# Tuning a minibinder against a CATRA-associated small protein

The starting design was an 80-residue helical minibinder, and its target was a CATRA-Associated Small Protein domain-containing protein from Micromonosporaceae.

Target: MDLPGSWDYETVQDAVDVLQDLVLWEMSTQRWEHVAAILGRIDAALGARDADELRQAVAELEISGPVRILRIGGKTVTGVPQPVLDLRNTLVHKLTPERRNAPEDDRGRQQPR

Starting binder: SLSEEEYLEIISEFSLEEIIDNARPIKGVLKLFSESPIKQVLRKIIDIALKGPEENEEKLEKAFKEFQELAKKEIEAAQQ

Computed backbone of the complex, before any changes:
């Protein structure tokens, strides 16, 4: 019963963290295409409730970010393309613990009203 | 793509600052590799680095030195 792998909250938290970092990444178009494919794998793993695939896909996303020590200078890079940003936003909502438990009033969304 | 041993050789040459600067991709690499004592120590370093290394600076430096000793021993054994 049960979903033993689905209790891996560390992987879920890592995914949320790296998806938050991703909006700051600057990478080539080819690397963004690779990232988009990984985001698709994460989405599919969530829908299938496949914790092992989720762990693998999240790991590959974590590895795919820009490596600061290697410096990617000399290549044409861009920030997050819109299609990747859309996927990232969907995944953050799916992965947020309790998903909306907080935004009701005092979550610091600040209510700019 | 690199094997677990090749990643370990690369990471074992990092300074602590380099591990901190690359903590996120290293955490990803660790998810794909076999469990081992060296992986466990590196994971602890990475978790501290991602959470805020200044809060546990002394613990971080101790774990980093343990990682260096284990990695050096592992790499020397593999080359023998």
């Amino acid at each position: 019963m049960d979903l033993p792998g689905s209790w891996d909250y560390e992987t879920v938290q890592d995914a949320v963290d790296v998806l938050q970092d991703l909006v700051l990444w600057e990478m080539s178009t080819q690397r963004w295409e690779h990232v988009a494919a990984i985001l698709g794998r994460i989405d599919a793993a969530l829908g299938a409730r496949d914790a092992d695939e989720l762990r693998q896909a999240v790991a590959e996303l974590e590895i795919s970010g820009p490596v600061r020590i290697l410096r990617i200078g000399g290549k044409t890079v861009t920030g997050v393309p819109q299609p990747v940003l859309d996927l990232r936003n969907t995944l953050v909502h799916k992965l947020t613990p309790e998903r909306r438990n907080a935004p009701e009033d005092d979550r610091g969304r600040q209510q700019p009203r | 793509s690199l094997s677990e041993e090749e990643y370990l050789e690369i990471i074992s040459e990092f300074s602590l600052e380099e591990i901190i600067d690359n903590a996120r991709p290293i955490k990803g690499v660790l998810k794909l590799f076999s469990e081992s004592p060296i992986k466990q120590v590196l994971r602890k370093i990475i978790d501290i680095a991602l959470k805020g290394p200044e809060e546990n600076e002394e613990k971080l430096e101790k774990a980093f030195k343990e990682f260096q000793e284990l990695a050096k021993k592992e790499i020397e054994a593999a080359q023998q």

The binder lay with its second helix against a mostly helical, acidic face of the target. Binder R24 formed salt bridges with target D14, D17 and E62 and packed on V18 and E62. Binder K27 paired with target E10 and D14, while binder K31 paired with target D14 and E62 and rested against R55 and A59.

Beside these charges, binder V29 packed on target I63, binder L32 on target A59, and binder F14 and N22 on I69 in a target loop. In helix 3, binder D47 sat close to the like-charged target E10.

All structures and binding outcomes here are computer predictions, not measurements. Each step put a mutation into the incumbent, the best design up to that point, and was judged against it.

## Step 1: L30→A

Binder L30, in helix 2, had no steady contact with the target. Trimming it to alanine was predicted to be very damaging, and no reliable binding pose emerged.

Lost target contacts cannot explain this. The leucine may have packed within the binder and held helix 2 in place, a job alanine would be too small for.

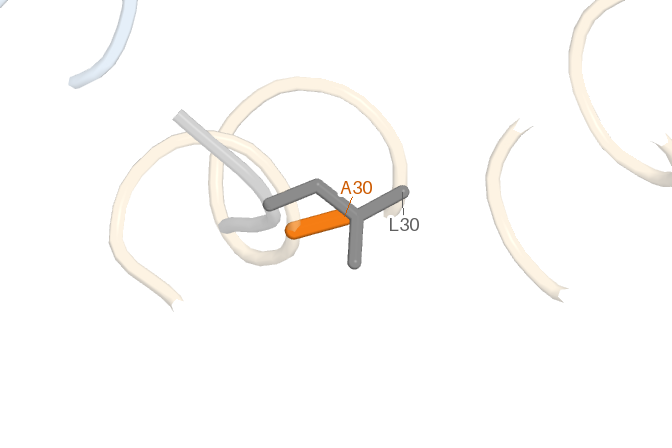
Binder L30→A, with the old side chain in gray and the new one in orange; target residues, blue in these close-ups, are too far away to appear. In every panel, a dashed line is a polar contact in that particular model; some don't hold up in repeat predictions, and the text doesn't count them.

## Step 2: P25→H

Binder P25, also in helix 2, only grazed target E62 and I63. With histidine there, the design was a far poorer predicted binder.

The variant could not be placed on the target with confidence. Proline restricts the backbone, so its value may have lain in shaping the helix right beside binder R24.

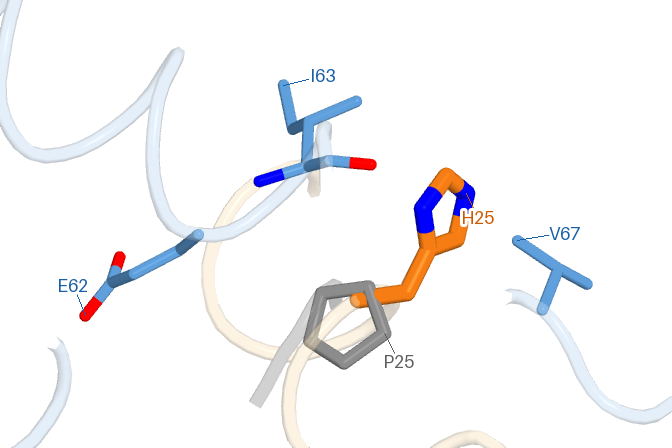
Binder P25→H with target E62, I63 and V67.

## Step 3: K27→E

This mutation reversed the charge of binder K27, which packed against target E10 and D14 and formed salt bridges with both. The modelled interface deteriorated severely.

The binder adopted a different pose, in which the glutamate had no steady target contact. Most likely the target's carboxylates repelled an acid where they had attracted the lysine.

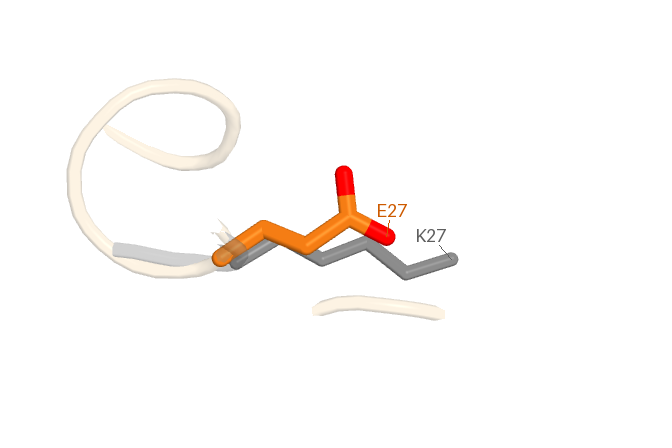
Binder K27→E, with the old binder laid onto the new pose and no target residue near enough to draw.

## Step 4: N22→E

Binder N22, in helix 2, packed on target I69. The glutamate variant was predicted to bind much more weakly.

It yielded no trustworthy pose. Extra negative charge may have been unwelcome near an acidic target, or the asparagine's small polar amide may have supported the local backbone.

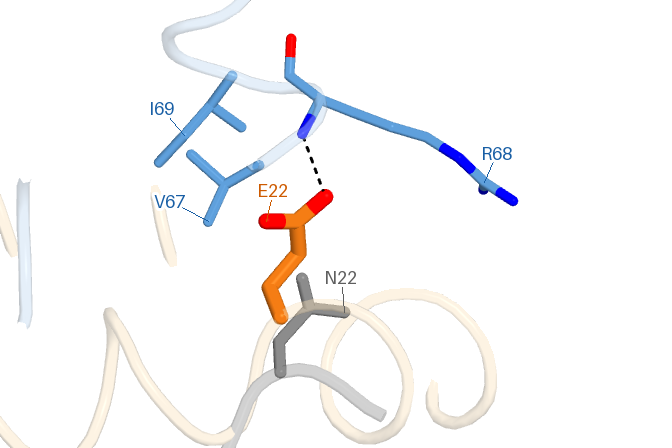
Binder N22→E with target V67, R68 and I69.

## Step 5: N22→V

The same asparagine, resting on target I69, was next changed to the hydrophobic valine. This was predicted to be highly damaging.

The pose shifted, and the valine merely brushed target V67. Binder R24 lost its salt bridges to target D14 and D17, and binder K27 lost its bridge to E10. Since an acidic and a nonpolar replacement both fared badly, asparagine's particular shape or hydrogen bonding probably mattered more than charge alone.

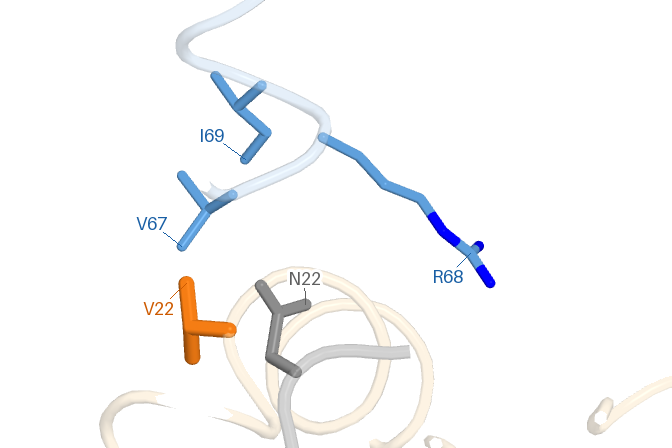
Binder N22→V with target V67, R68 and I69.

## Step 6: E18→L

Binder E18, in helix 2, made no lasting contact with the target. Leucine in its place gave a much poorer predicted binder.

The leucine did pack on target I69, but binder R24 no longer bridged to target D14 and D17, nor binder K27 to E10. The new hydrophobic contact seems to have come at the expense of more valuable charge pairs.

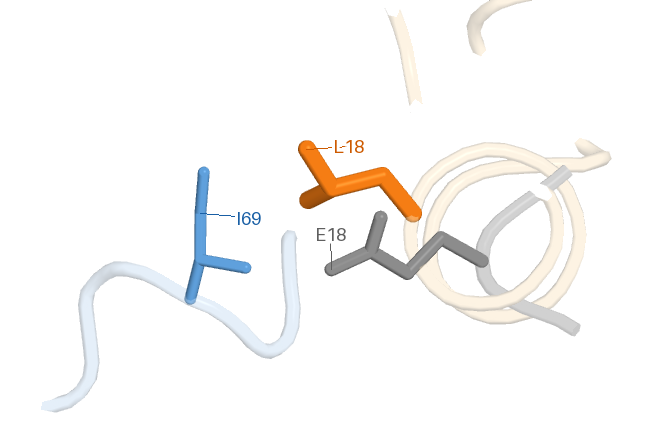
Binder E18→L with target I69.

## Step 7: R24→H

Binder R24 bridged target D14, D17 and E62 and packed on V18 and E62. When it became histidine, the modelled interface deteriorated sharply.

No dependable pose remained. Histidine is shorter and mostly neutral at physiological pH, so it probably could not span the acidic cluster as arginine's broad, charged guanidinium group had.

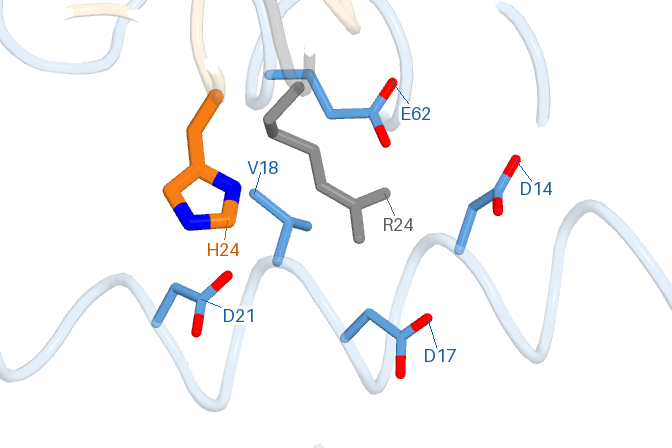
Binder R24→H with target D14, D17, V18, D21 and E62.

## Step 8: P25→F

The proline that lightly touched target E62 and I63 was replaced with phenylalanine. The variant was predicted to bind more weakly, though the drop was smaller than with histidine.

The ring packed on target I63 and V67, while binder V29 lost its contact with I63. Binder D47 also ceased to sit close to target E10. Hydrophobic packing may have partly offset the loss of proline's backbone constraint.

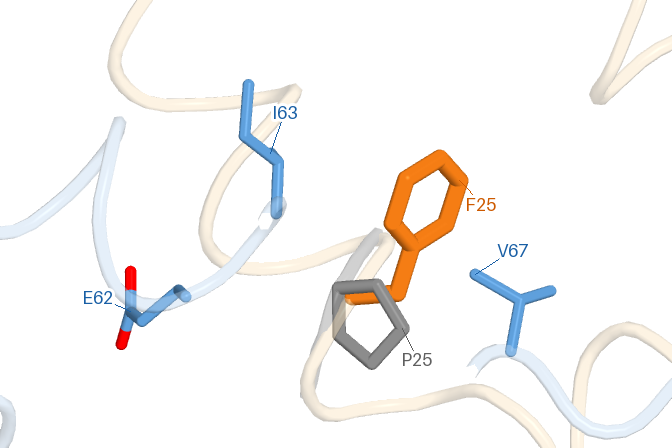
Binder P25→F with target E62, I63 and V67.

## Step 9: L32→Q

Binder L32, in helix 2, packed on target A59. A glutamine of similar size was predicted to be severely damaging.

The complex had no convincing pose. Alanine offers only a methyl group, so an amide pressed against it would likely give up water without finding a hydrogen-bond partner.

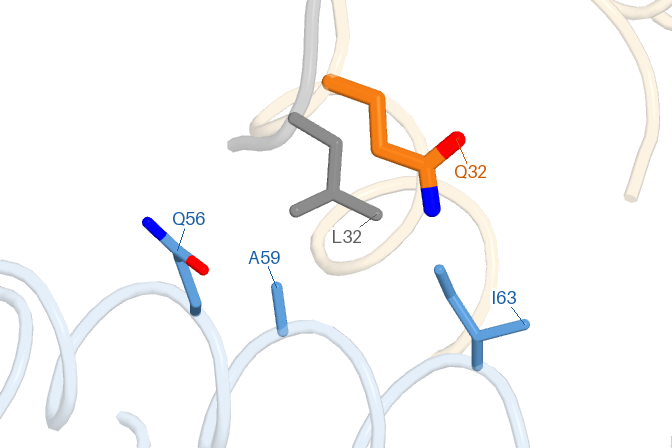
Binder L32→Q, with the variant laid onto the earlier design's pose beside target Q56, A59 and I63.

## Step 10: R24→L

Leucine replaced the arginine that paired with target D14, D17 and E62 and lay against V18. The result was a far poorer predicted binder.

Its placement on the target was uncertain. Leucine can mimic the nonpolar stem of arginine but offers carboxylates nothing, which suggests that packing alone was insufficient here.

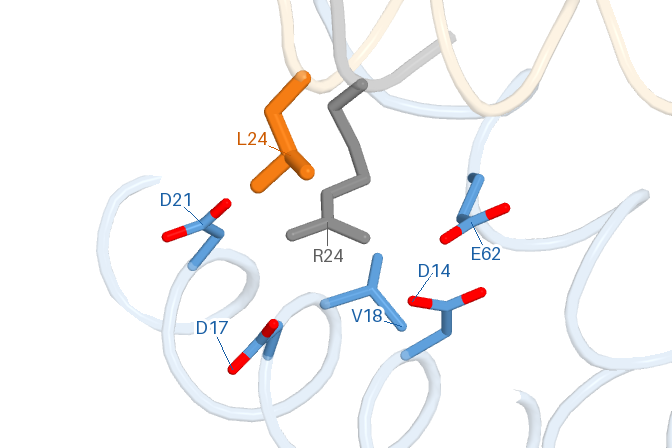
Binder R24→L with target D14, D17, V18, D21 and E62.

## Step 11: F14→M

Binder F14, in the loop before helix 2, packed on target I69. Methionine was predicted to be advantageous, and this variant became the incumbent.

M14 had no steady target contact, so the contacts do not explain the gain. Perhaps a flexible side chain let the binder settle better than the rigid ring had.

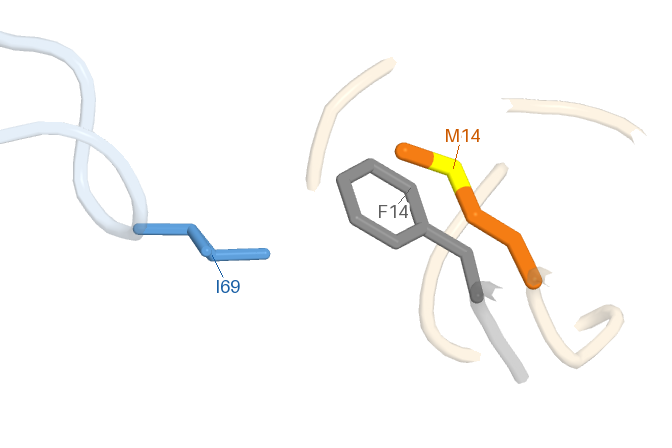
Binder F14→M with target I69.

## Step 12: P25→A

In the incumbent carrying M14, binder P25 still just touched target E62 and I63. Changing it to alanine was predicted to weaken binding greatly.

No pose could be assigned with confidence. Alanine is small and favors helices, so crowding was an unlikely cause. Loss of the proline ring's constraint better fitted all the replacements tried here.

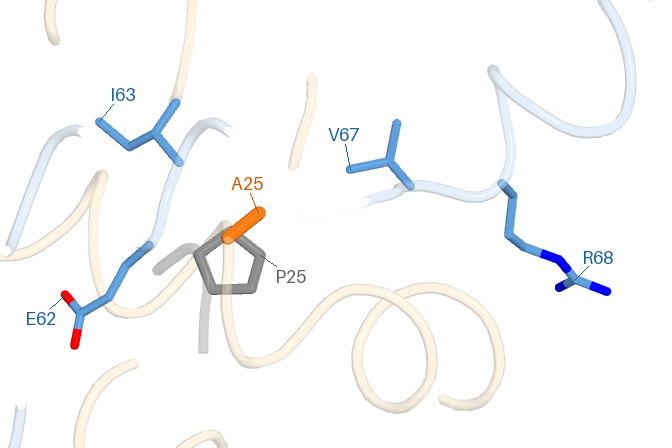
Binder P25→A with target E62, I63, V67 and R68.

## Step 13: S34→E

Binder S34, in the loop after helix 2, had no steady target contact. Glutamate was predicted to be tolerated, leaving the design about level with the incumbent, and it was not carried forward.

The new side chain also stayed clear of the target, presumably in solvent, where its charge mattered little.

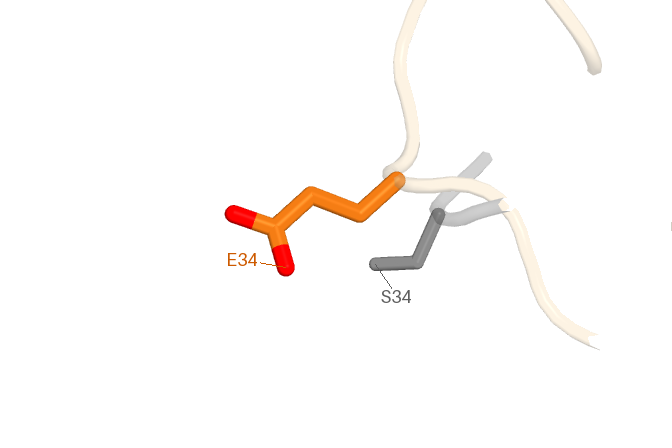
Binder S34→E, with no target residue close enough to show.

## Step 14: K27→R

This mutation kept the positive charge of binder K27, which bridged target E10 and D14 and packed on D14. The variant was predicted to bind far more weakly.

R27 bridged target D14, D17 and E62, the partners of binder R24, and no longer paired with E10. R24 lost target D14 and gained D21. Binder K31 picked up packing on target V58, binder R43 packed on target E10, and binder D47 was no longer near E10.

The arginines apparently competed for the same acids. Together with the glutamate result, this suggested that the position needed lysine's shape as well as its charge.

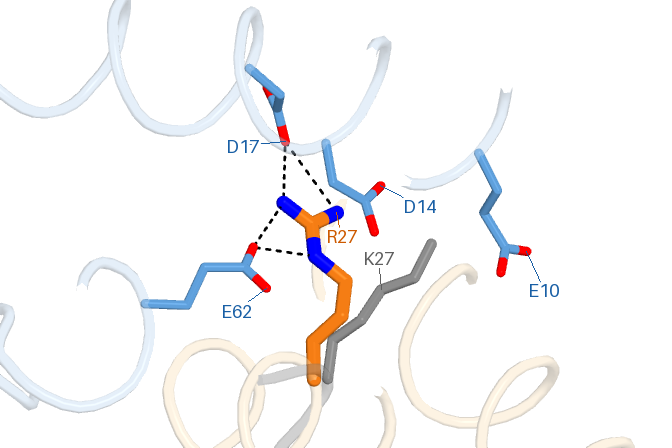
Binder K27→R with target E10, D14, D17 and E62.

## Step 15: R24→Y

Tyrosine replaced binder R24, the partner of target D14, D17 and E62. The modelled interface deteriorated, though less drastically than with histidine or leucine in earlier steps.

In a shifted pose, Y24 packed on target V18, D21 and E62 and hydrogen-bonded to D21. Binder K27 traded target E10 for E62, binder R43 bridged to target D14, and binder K31 left target T11 and gained V58. Binder D47 moved away from target E10.

A long side chain with a polar tip could probably recover part of arginine's role, but not its charge pairing.

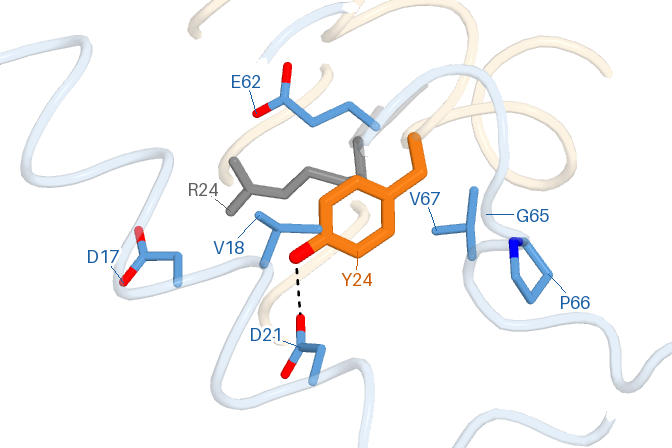
Binder R24→Y with target D17, V18, D21, E62, G65, P66 and V67.

## Step 16: R43→K

Binder R43, in helix 3, made only glancing contact with target E10. With lysine, the design was predicted to bind more tightly, and it became the incumbent, now carrying M14 and K43.

K43 formed a salt bridge with target E10. The charge was unchanged, so the gain probably came from geometry, with the compact amine reaching the carboxylate more readily. It may also have eased the repulsion between target E10 and binder D47.

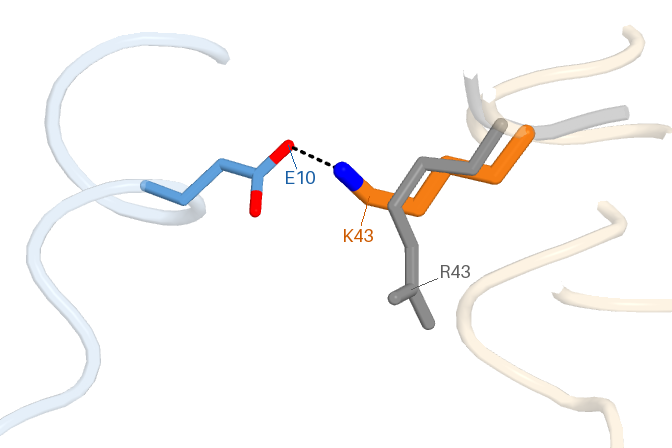
Binder R43→K with target E10.

## Step 17: P25→A

With M14 and K43 in place, binder P25 skimmed target E62, I63 and V67. Alanine here was predicted to be very damaging.

As in step 12, there was no reliable pose. The added salt bridge apparently could not make up for the structural support that proline gave.

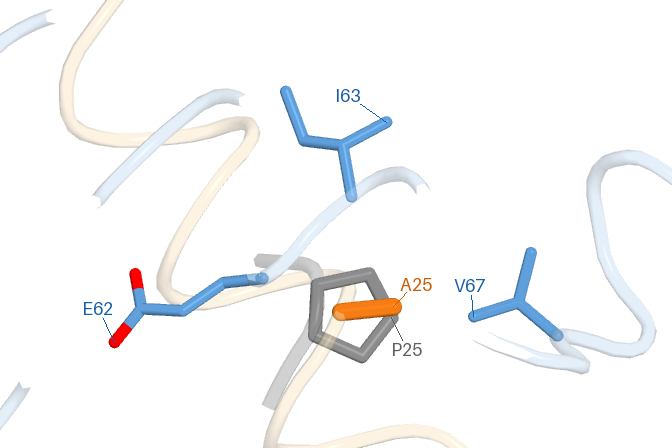
Binder P25→A in the design carrying K43, with target E62, I63 and V67.

## The resulting design

The best design overall carried F14→M/R43→K. It was a far better predicted binder than the start, and its interface was modelled with confidence.

Final binder: SLSEEEYLEIISEMSLEEIIDNARPIKGVLKLFSESPIKQVLKKIIDIALKGPEENEEKLEKAFKEFQELAKKEIEAAQQ

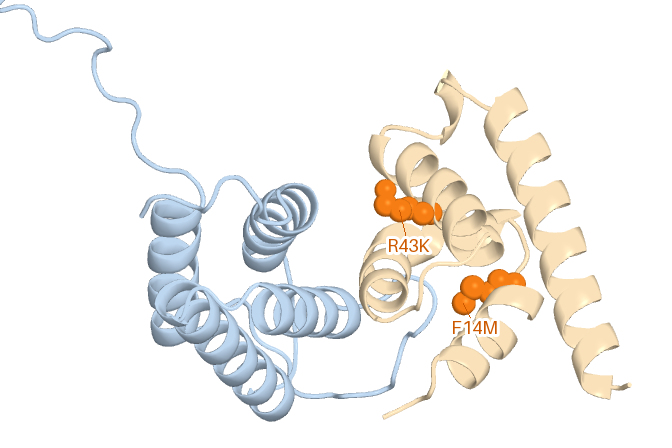
The whole final complex, with the target in pale blue, the binder in pale orange and the F14→M/R43→K side chains as orange spheres.

## What this target wants from a binder

The predictions favored precisely placed positive charges against target E10, D14, D17 and E62. On the binder, that meant arginine at 24, to span D14, D17 and E62, and lysine at both 27, for E10 and D14, and 43, for E10. Arginine and lysine were not interchangeable. Binder K31 also bridged target D14 and E62, though it was never varied.

Next to the charges, the models favored nonpolar packing, with binder L32 on target Q56 and A59 and the untested binder V29 on target I63. They also preferred binder P25, N22, E18 and L30 to every replacement tried, despite their limited or absent target contact. Methionine was favored over phenylalanine at binder position 14, and position 34 accepted either serine or glutamate.

The changes to avoid, by these predictions, were removing the charge at binder position 24, putting an acid or arginine at 27, making 32 polar and replacing the proline at 25. Adding hydrophobic contact with target I63, V67 or I69 through binder positions 18, 22 or 25 was also disfavored, since each such mutation cost contacts elsewhere.